The target is immunodominant antigen B from Staphylococcus.

Target sequence: MNRTTKVILSSMLAAGTVFGVGLSTDTPPVNQAHAATAPYYSFTGYAGNHASFVLNQLFINSLKYDTFRMNGIKIPYTTGKNHVNKYKGTVKKYDQSFSGVNTKKTRAGSVEFKVTSHLSVKQLKEAYGKGLRALPNKHKGTKTYAYSPGNKHYGISFTTKNNKVTKITIGTLGVTGEKF

Starting minibinder sequence: DDDDEDEEDELEDAKDEIMRLLAAAVASGSSAALRRVRRIAKRAFRNLERKFGRKKVADTKRRFKRLYKHNVQ

The two are predicted to dock like this:
Amino acid sequence: MNRTTKVILSSMLAAGTVFGVGLSTDTPPVNQAHAATAPYYSFTGYAGNHASFVLNQLFINSLKYDTFRMNGIKIPYTTGKNHVNKYKGTVKKYDQSFSGVNTKKTRAGSVEFKVTSHLSVKQLKEAYGKGLRALPNKHKGTKTYAYSPGNKHYGISFTTKNNKVTKITIGTLGVTGEKF
Amino acid sequence: DDDDEDEEDELEDAKDEIMRLLAAAVASGSSAALRRVRRIAKRAFRNLERKFGRKKVADTKRRFKRLYKHNVQ
């Protein structure tokens, strides 16, 4: 690949913002969840008491289009299942733990946070439909559901207790020992 | 090791931009925008395949094609 081809690729890819689509920008660090404008979903702030964003079709589409970001960190699509990704970095932002963070801290294999707001399994089934699958899980009386827009090792998983979501993981699935 | 990460960053950044272009075109509702993104992506995928190999690009290319077809008539 020569420099001319690389420059052309970069210029062509940057032109995407020329279509006048406003991409969501950061909000103040203590702010509440913000809906993505489109074509991607960018969540900023604390998530545990604002977890209903996972029911939003724009968020679900961001997993399908590989355009989800949380607090400035991209959670890219991956085909790997053995761990978050080859990177071993970790970052905490707000109430979220990012794993598999690259050296530049621009991407993470997964992000995880506890849920304190009311988010029920019924709501998940309504939003995700037949794509929501229950995982074989007997640990500590928890039950886990997952959704994958393609490769079964990427998506979102919901740890639940008494039909209420208690924890969410987005990105590479299976880091908690579940079989996918 | 450092060189490997720089190459992976370049590949992932390019994949991210291609998919952002598709998502932006879908959100616009413009058939012209979708066709333009398809042409841009075709050239971009070809260049990425030459530099990084078809295997490293295949999943993104397949995902792009599937999502593109879903959004065109």

All structures and effects described here are computed predictions, with nothing measured in a laboratory.

The starting design is the first template, the best design so far, on which mutations are made. V37L enlarges a residue in the binder's second helix that grazes target Phe19. The predicted hold on the target is about the same, and the template stays. Leucine also only grazes the ring, so its extra carbon apparently buries little.

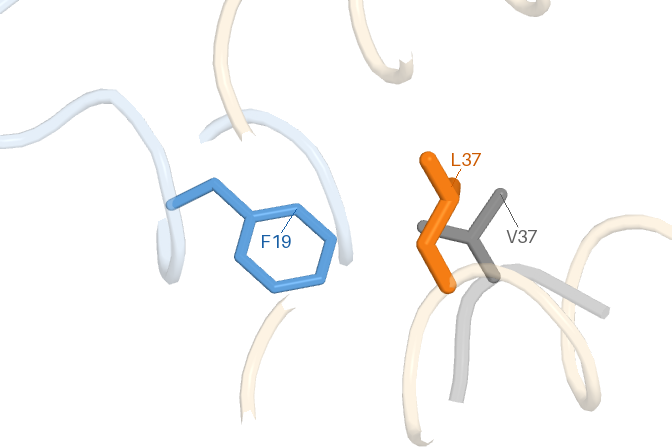
V37L beside target Phe19, with the old side chain gray, the new one orange and target residues blue. In every panel, a dashed line is a polar contact in that particular model; the text goes by what most predictions agree on, which may be fewer bonds.

L48I moves the branch point of a second-helix side chain that has no lasting target contact. The modelled interaction is preserved. This variant cannot be placed reliably, so its contacts offer no explanation.

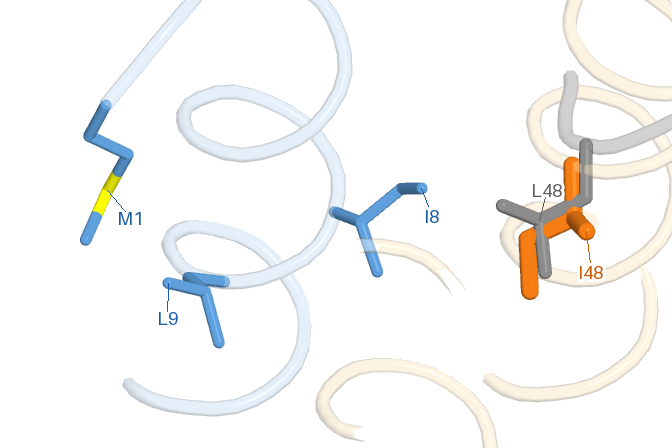
L48I with target Met1, Ile8 and Leu9.

L48K puts a positive charge at the same unengaged position. The binder is expected to bind much as before. Lysine finds no stable partner, the binder shifts, and its Ile40 leaves target Met12, a contact that seems dispensable.

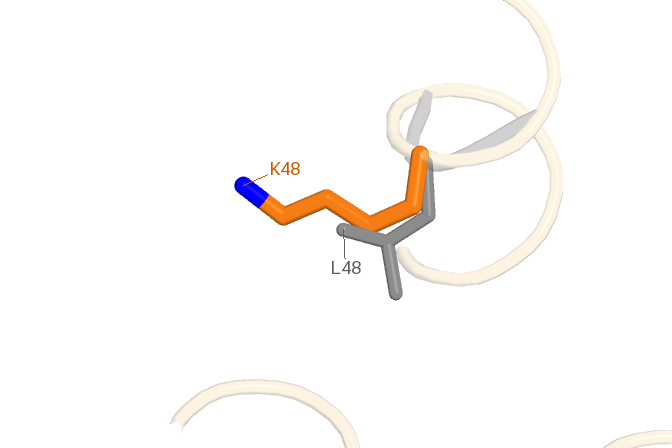
L48K, with the old binder overlaid on the new pose.

R63Y replaces a third-helix arginine that hydrogen-bonds to the backbone of target Leu63 and Lys64 and rests against Lys64 and Tyr77. Predicted binding is level with the template's. Tyrosine keeps all but the Leu63 bond, although the binder shifts and its Ile40 again leaves target Met12. A positive charge thus appears unnecessary here.

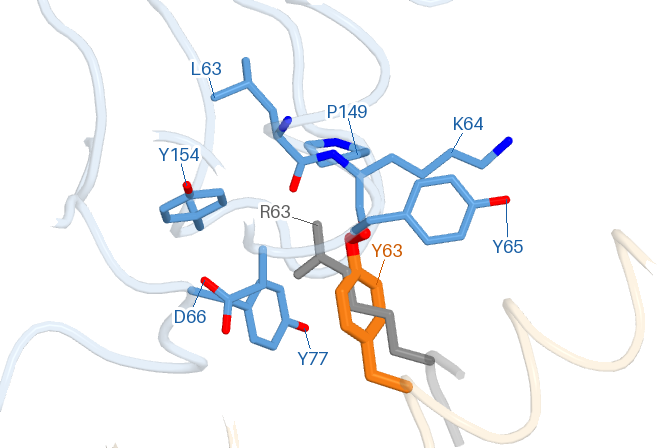
R63Y among target Leu63, Lys64, Tyr77 and their neighbours.

R20E+K51R reverses the charge of binder Arg20, which lies near target Arg69, and replaces binder Lys51, which brushes target Met1. Together they have no clear effect on computed binding. Relieving repulsion between arginines might help in principle, but the complex is too uncertain to show whether a salt bridge forms.

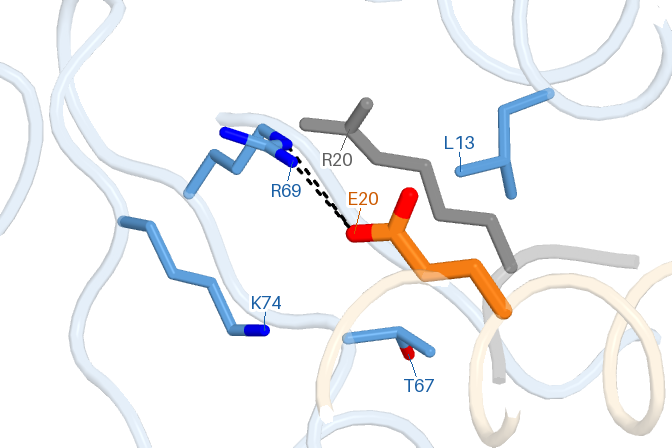
R20E with target Leu13, Thr67, Arg69 and Lys74.

A24L enlarges a first-helix alanine at the edge of target Pro39. The binder's predicted grip is essentially unchanged. Leucine skims target Leu23 and Tyr40, and binder Asn47 gains contact with target Ile8. Losses may offset this: binder Glu8 gives up its salt bridge to target Lys86, and binder Ile40 parts from target Met12.

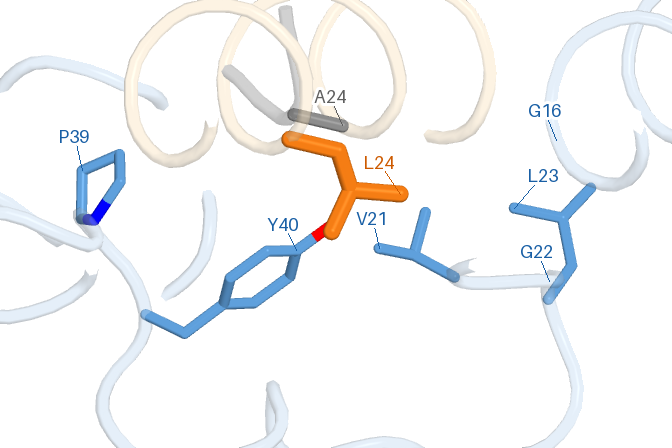
A24L near target Leu23, Pro39 and Tyr40.

D13E lengthens a first-helix acid that forms a salt bridge with target Arg107. The interaction is maintained in the model. Glu13 loses the bridge, but binder Glu8 now pairs with that arginine, perhaps compensating. Binder Glu12 meanwhile comes near the like charge of target Asp66.

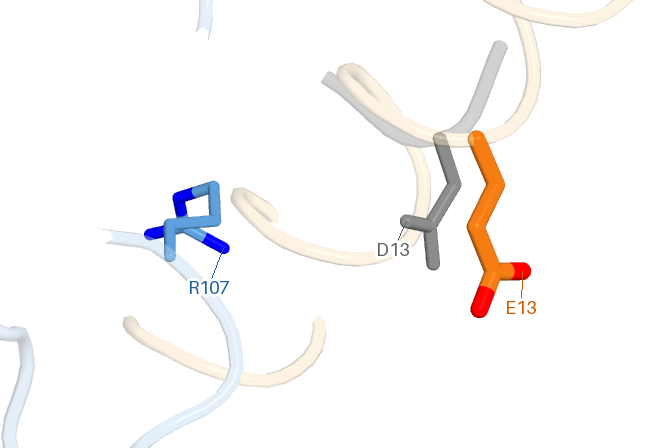
D13E and target Arg107.

E10Q neutralizes a first-helix residue with no persistent partner on the target. The variant is predicted to bind about as readily as the template. In a shifted pose, glutamine lightly meets target Asn2 and Thr5, probably too lightly to matter, while binder Ala23 and Ile40 leave target Tyr65 and Met12, respectively.

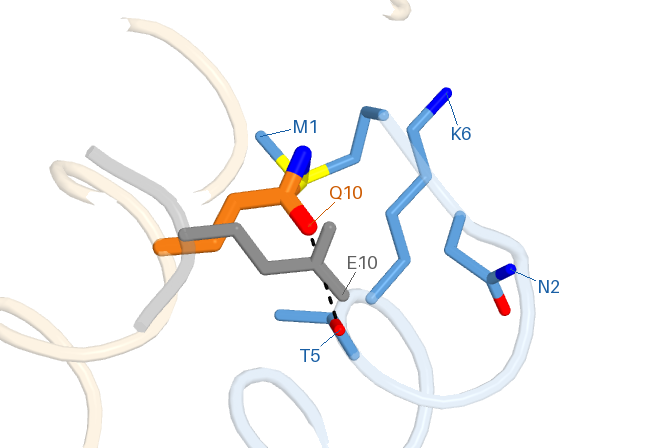
E10Q with target Met1, Asn2, Thr5 and Lys6.

M19Y+L48M changes binder Met19, which lies against target Tyr65, along with the unengaged Leu48. Expected affinity roughly equals the template's. The new tyrosine keeps the Tyr65 contact and the new methionine just reaches target Ile8. Among other adjustments, binder Leu21 meets target Ala15 and binder Asp59 leaves target Thr79. Position 19 seems to accept either a flexible or an aromatic side chain.

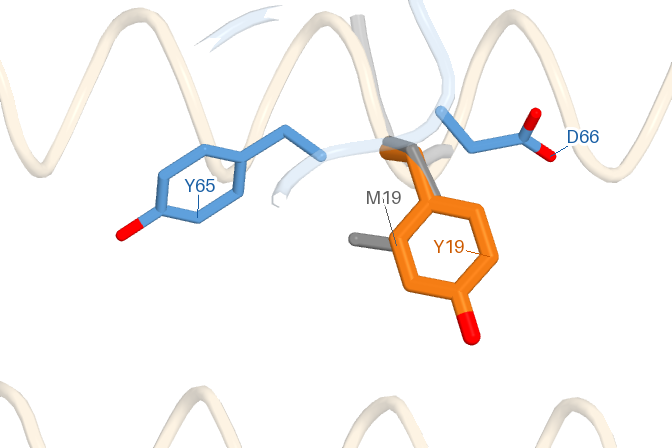
M19Y beside target Tyr65 and Asp66.

N47M makes a polar second-helix residue, which has no regular target contact, hydrophobic. The mutation makes little difference to predicted binding. Methionine does settle against target Ile8, suggesting that extra packing on this N-terminal helix is worth little.

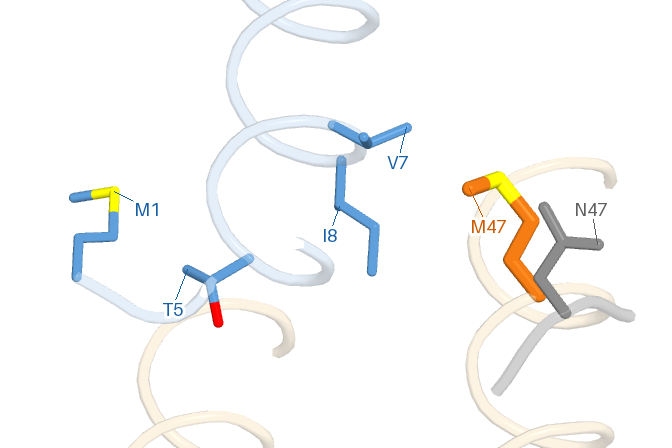
N47M with target Met1, Thr5, Val7 and Ile8.

R36Y replaces a second-helix arginine in glancing contact with target Ala15 and Phe19. The computed hold is about the same, so the starting design is still the template. No dependable arrangement emerges to show what the tyrosine touches.

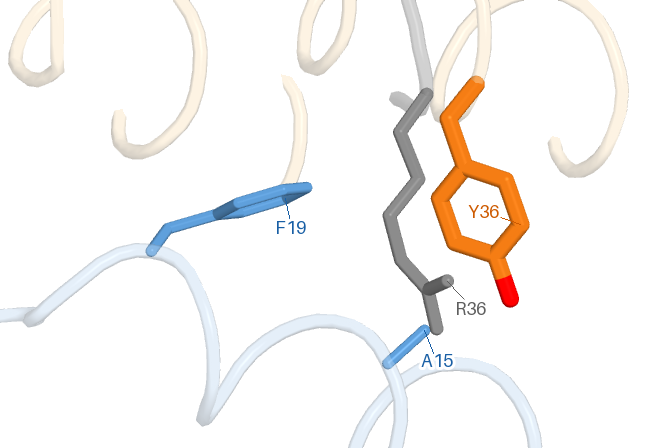
R36Y near target Ala15 and Phe19.

E12Q removes the charge from a first-helix glutamate that leans on target Arg107. The predicted interaction is greatly strengthened, and this variant becomes the template. Glutamine keeps the contact. Binder Asp16 gains a salt bridge to target Arg107, though it also nears target Asp66, and binder Arg20 gains a backbone hydrogen bond with target Tyr40. The binder's Glu8 salt bridge and Ile40 packing are lost. A neutral side chain of the same length plausibly eases the crowding of acids here and lets Asp16 engage the arginine.

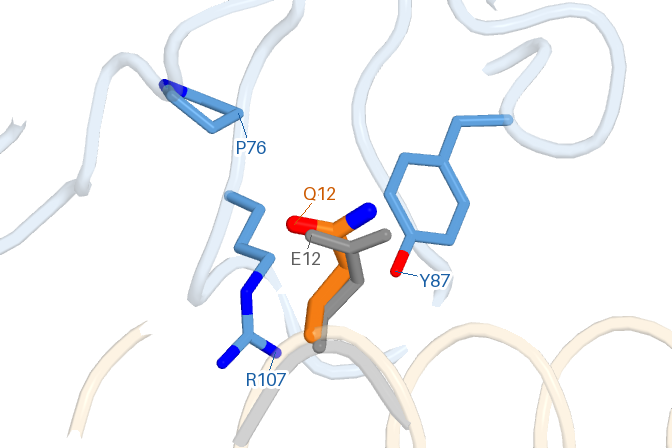
E12Q with target Pro76, Tyr87 and Arg107.

E8I replaces a first-helix glutamate that now rests on target Lys86 and Tyr87 without a salt bridge. The binder is predicted to bind more readily, and the mutation is carried forward. Isoleucine retains both contacts and adds target His83. A branched hydrocarbon probably suits these rings and the lysine's aliphatic stem better than an unpaired carboxylate does.

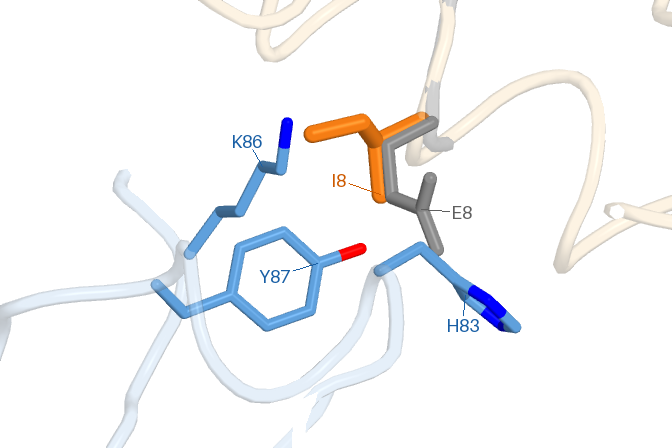
E8I against target His83, Lys86 and Tyr87.

Q12N+L67I shortens binder Gln12, which touches target His83 and Arg107, and reshapes third-helix Leu67, which touches target Tyr65. Predicted binding falls far below the template's, and the pair is dropped. Asn12 still meets target Arg107 and hydrogen-bonds to Tyr87, and Ile67 still meets Tyr65. However, binder Asp9 loses its bridge to that arginine, and binder Met19 and Leu22 come off Tyr65. These indirect losses may explain the decline, but neither mutation can be blamed alone.

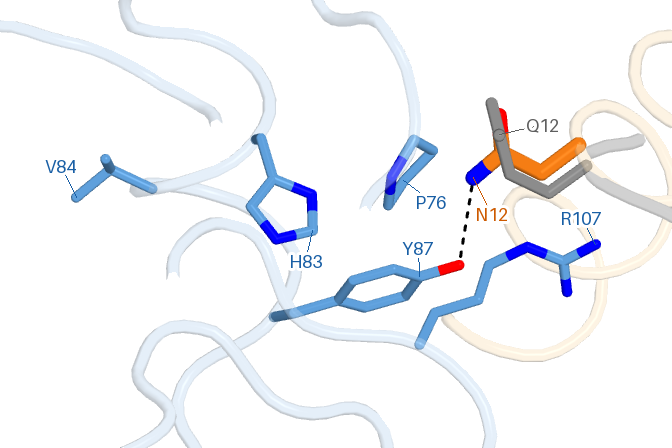
Q12N among target Pro76, His83, Val84, Tyr87 and Arg107.

V26P substitutes a first-helix valine that sits against target Tyr65. It severely impairs modelled binding and is not kept. Proline makes no lasting contact, the binder shifts, and its Leu22 also leaves the tyrosine. Lacking a backbone amide hydrogen, proline likely distorts the helix that presents both residues.

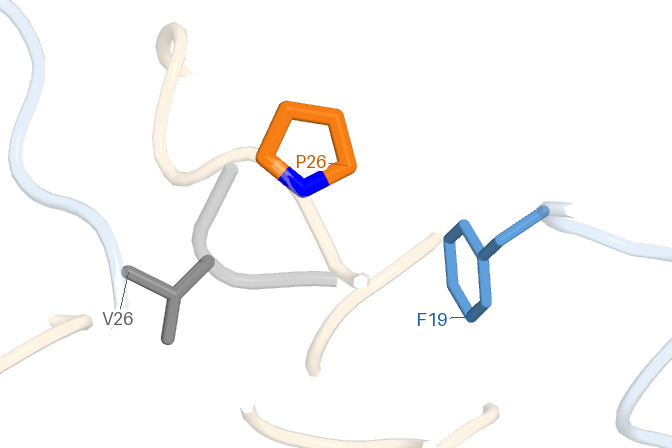
V26P and target Phe19, with the old binder overlaid on the new pose.

D3L+T60K alters the binder's N-terminal loop and third helix, at positions without sustained target contact. The predicted hold is stronger, and both mutations join the template. Neither new residue engages the target, but the pose changes and binder Lys15 forms a salt bridge with target Asp66, despite nearby target Lys74. Binder Val37 and Arg63 release target Phe19 and Leu63, respectively. Both mutations make the binder's net charge more positive, which may favor this arrangement, but their contributions cannot be separated.

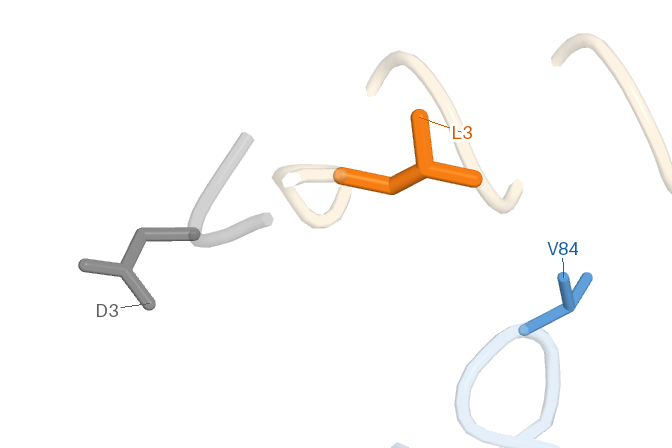
D3L and target Val84, with the old binder overlaid on the new pose.

D13E+K56D lengthens binder Asp13, still paired with target Arg107, and reverses the charge of third-helix Lys56, which has no stable target contact. The binder is expected to bind far less readily, so the template stays. As the pose shifts, Glu13 only skims target Thr5 and Arg107, and binder Asp9 and Lys15 lose their bridges to target Arg107 and Asp66. Binder Lys60 takes up Asp66 and binder Arg63 gains packing, apparently without making up the loss. D13E alone is neutral on the starting design, so the cause could be K56D, the combination or the changed template.

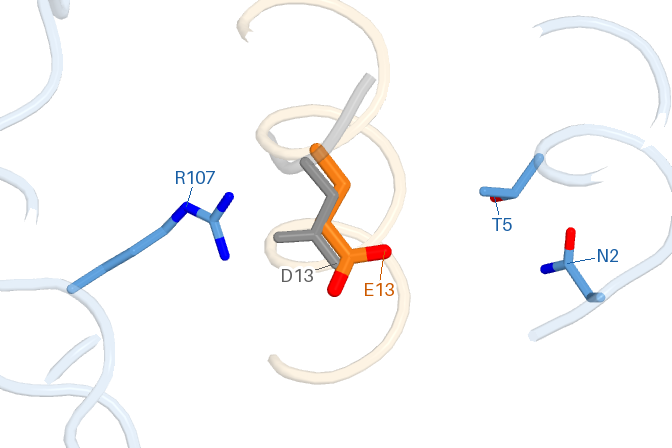
D13E with target Asn2, Thr5 and Arg107.

The best design is D3L+E8I+E12Q+T60K, which has a confidently modelled interface and is predicted to bind far better than the start.

Final sequence: DDLDEDEIDELQDAKDEIMRLLAAAVASGSSAALRRVRRIAKRAFRNLERKFGRKKVADKKRRFKRLYKHNVQ

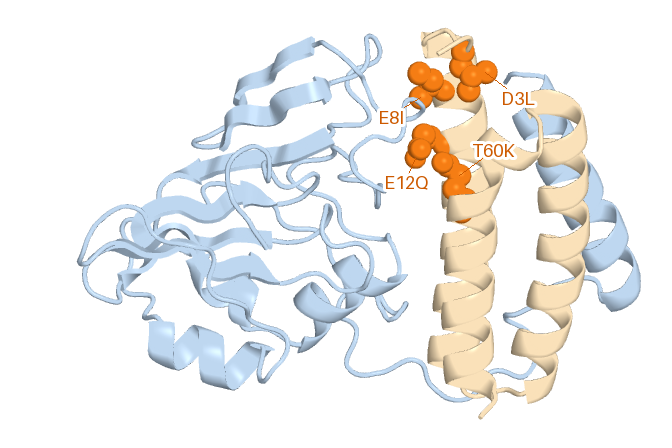
The final complex, with the target pale blue, the binder pale orange and side chains that differ from the start as orange spheres.

The predictions favor a binder whose first helix spans two patches of the target. At the patch around target Arg107 and Tyr87, binder Asp9, Asp13 and Asp16 form salt bridges to the arginine, while binder Glu5 hydrogen-bonds to target Thr103. Among these acids, position 12 does best as a neutral glutamine and position 8 as a hydrophobic isoleucine. At the second patch, target Tyr65 is surrounded by nonpolar side chains at binder positions 19, 22, 26 and 67, with a hydrogen bond from binder Asn71. Nearby, binder Lys15 pairs with target Asp66, and position 63 suits a large hydrogen-bond donor that reaches the target's backbone.

The predictions disfavor proline at position 26, and combinations that pull acids off target Arg107 or hydrophobic residues off target Tyr65, even when they include conservative-looking substitutions. They give little reward to the second-helix changes tested against the target's N-terminal segment.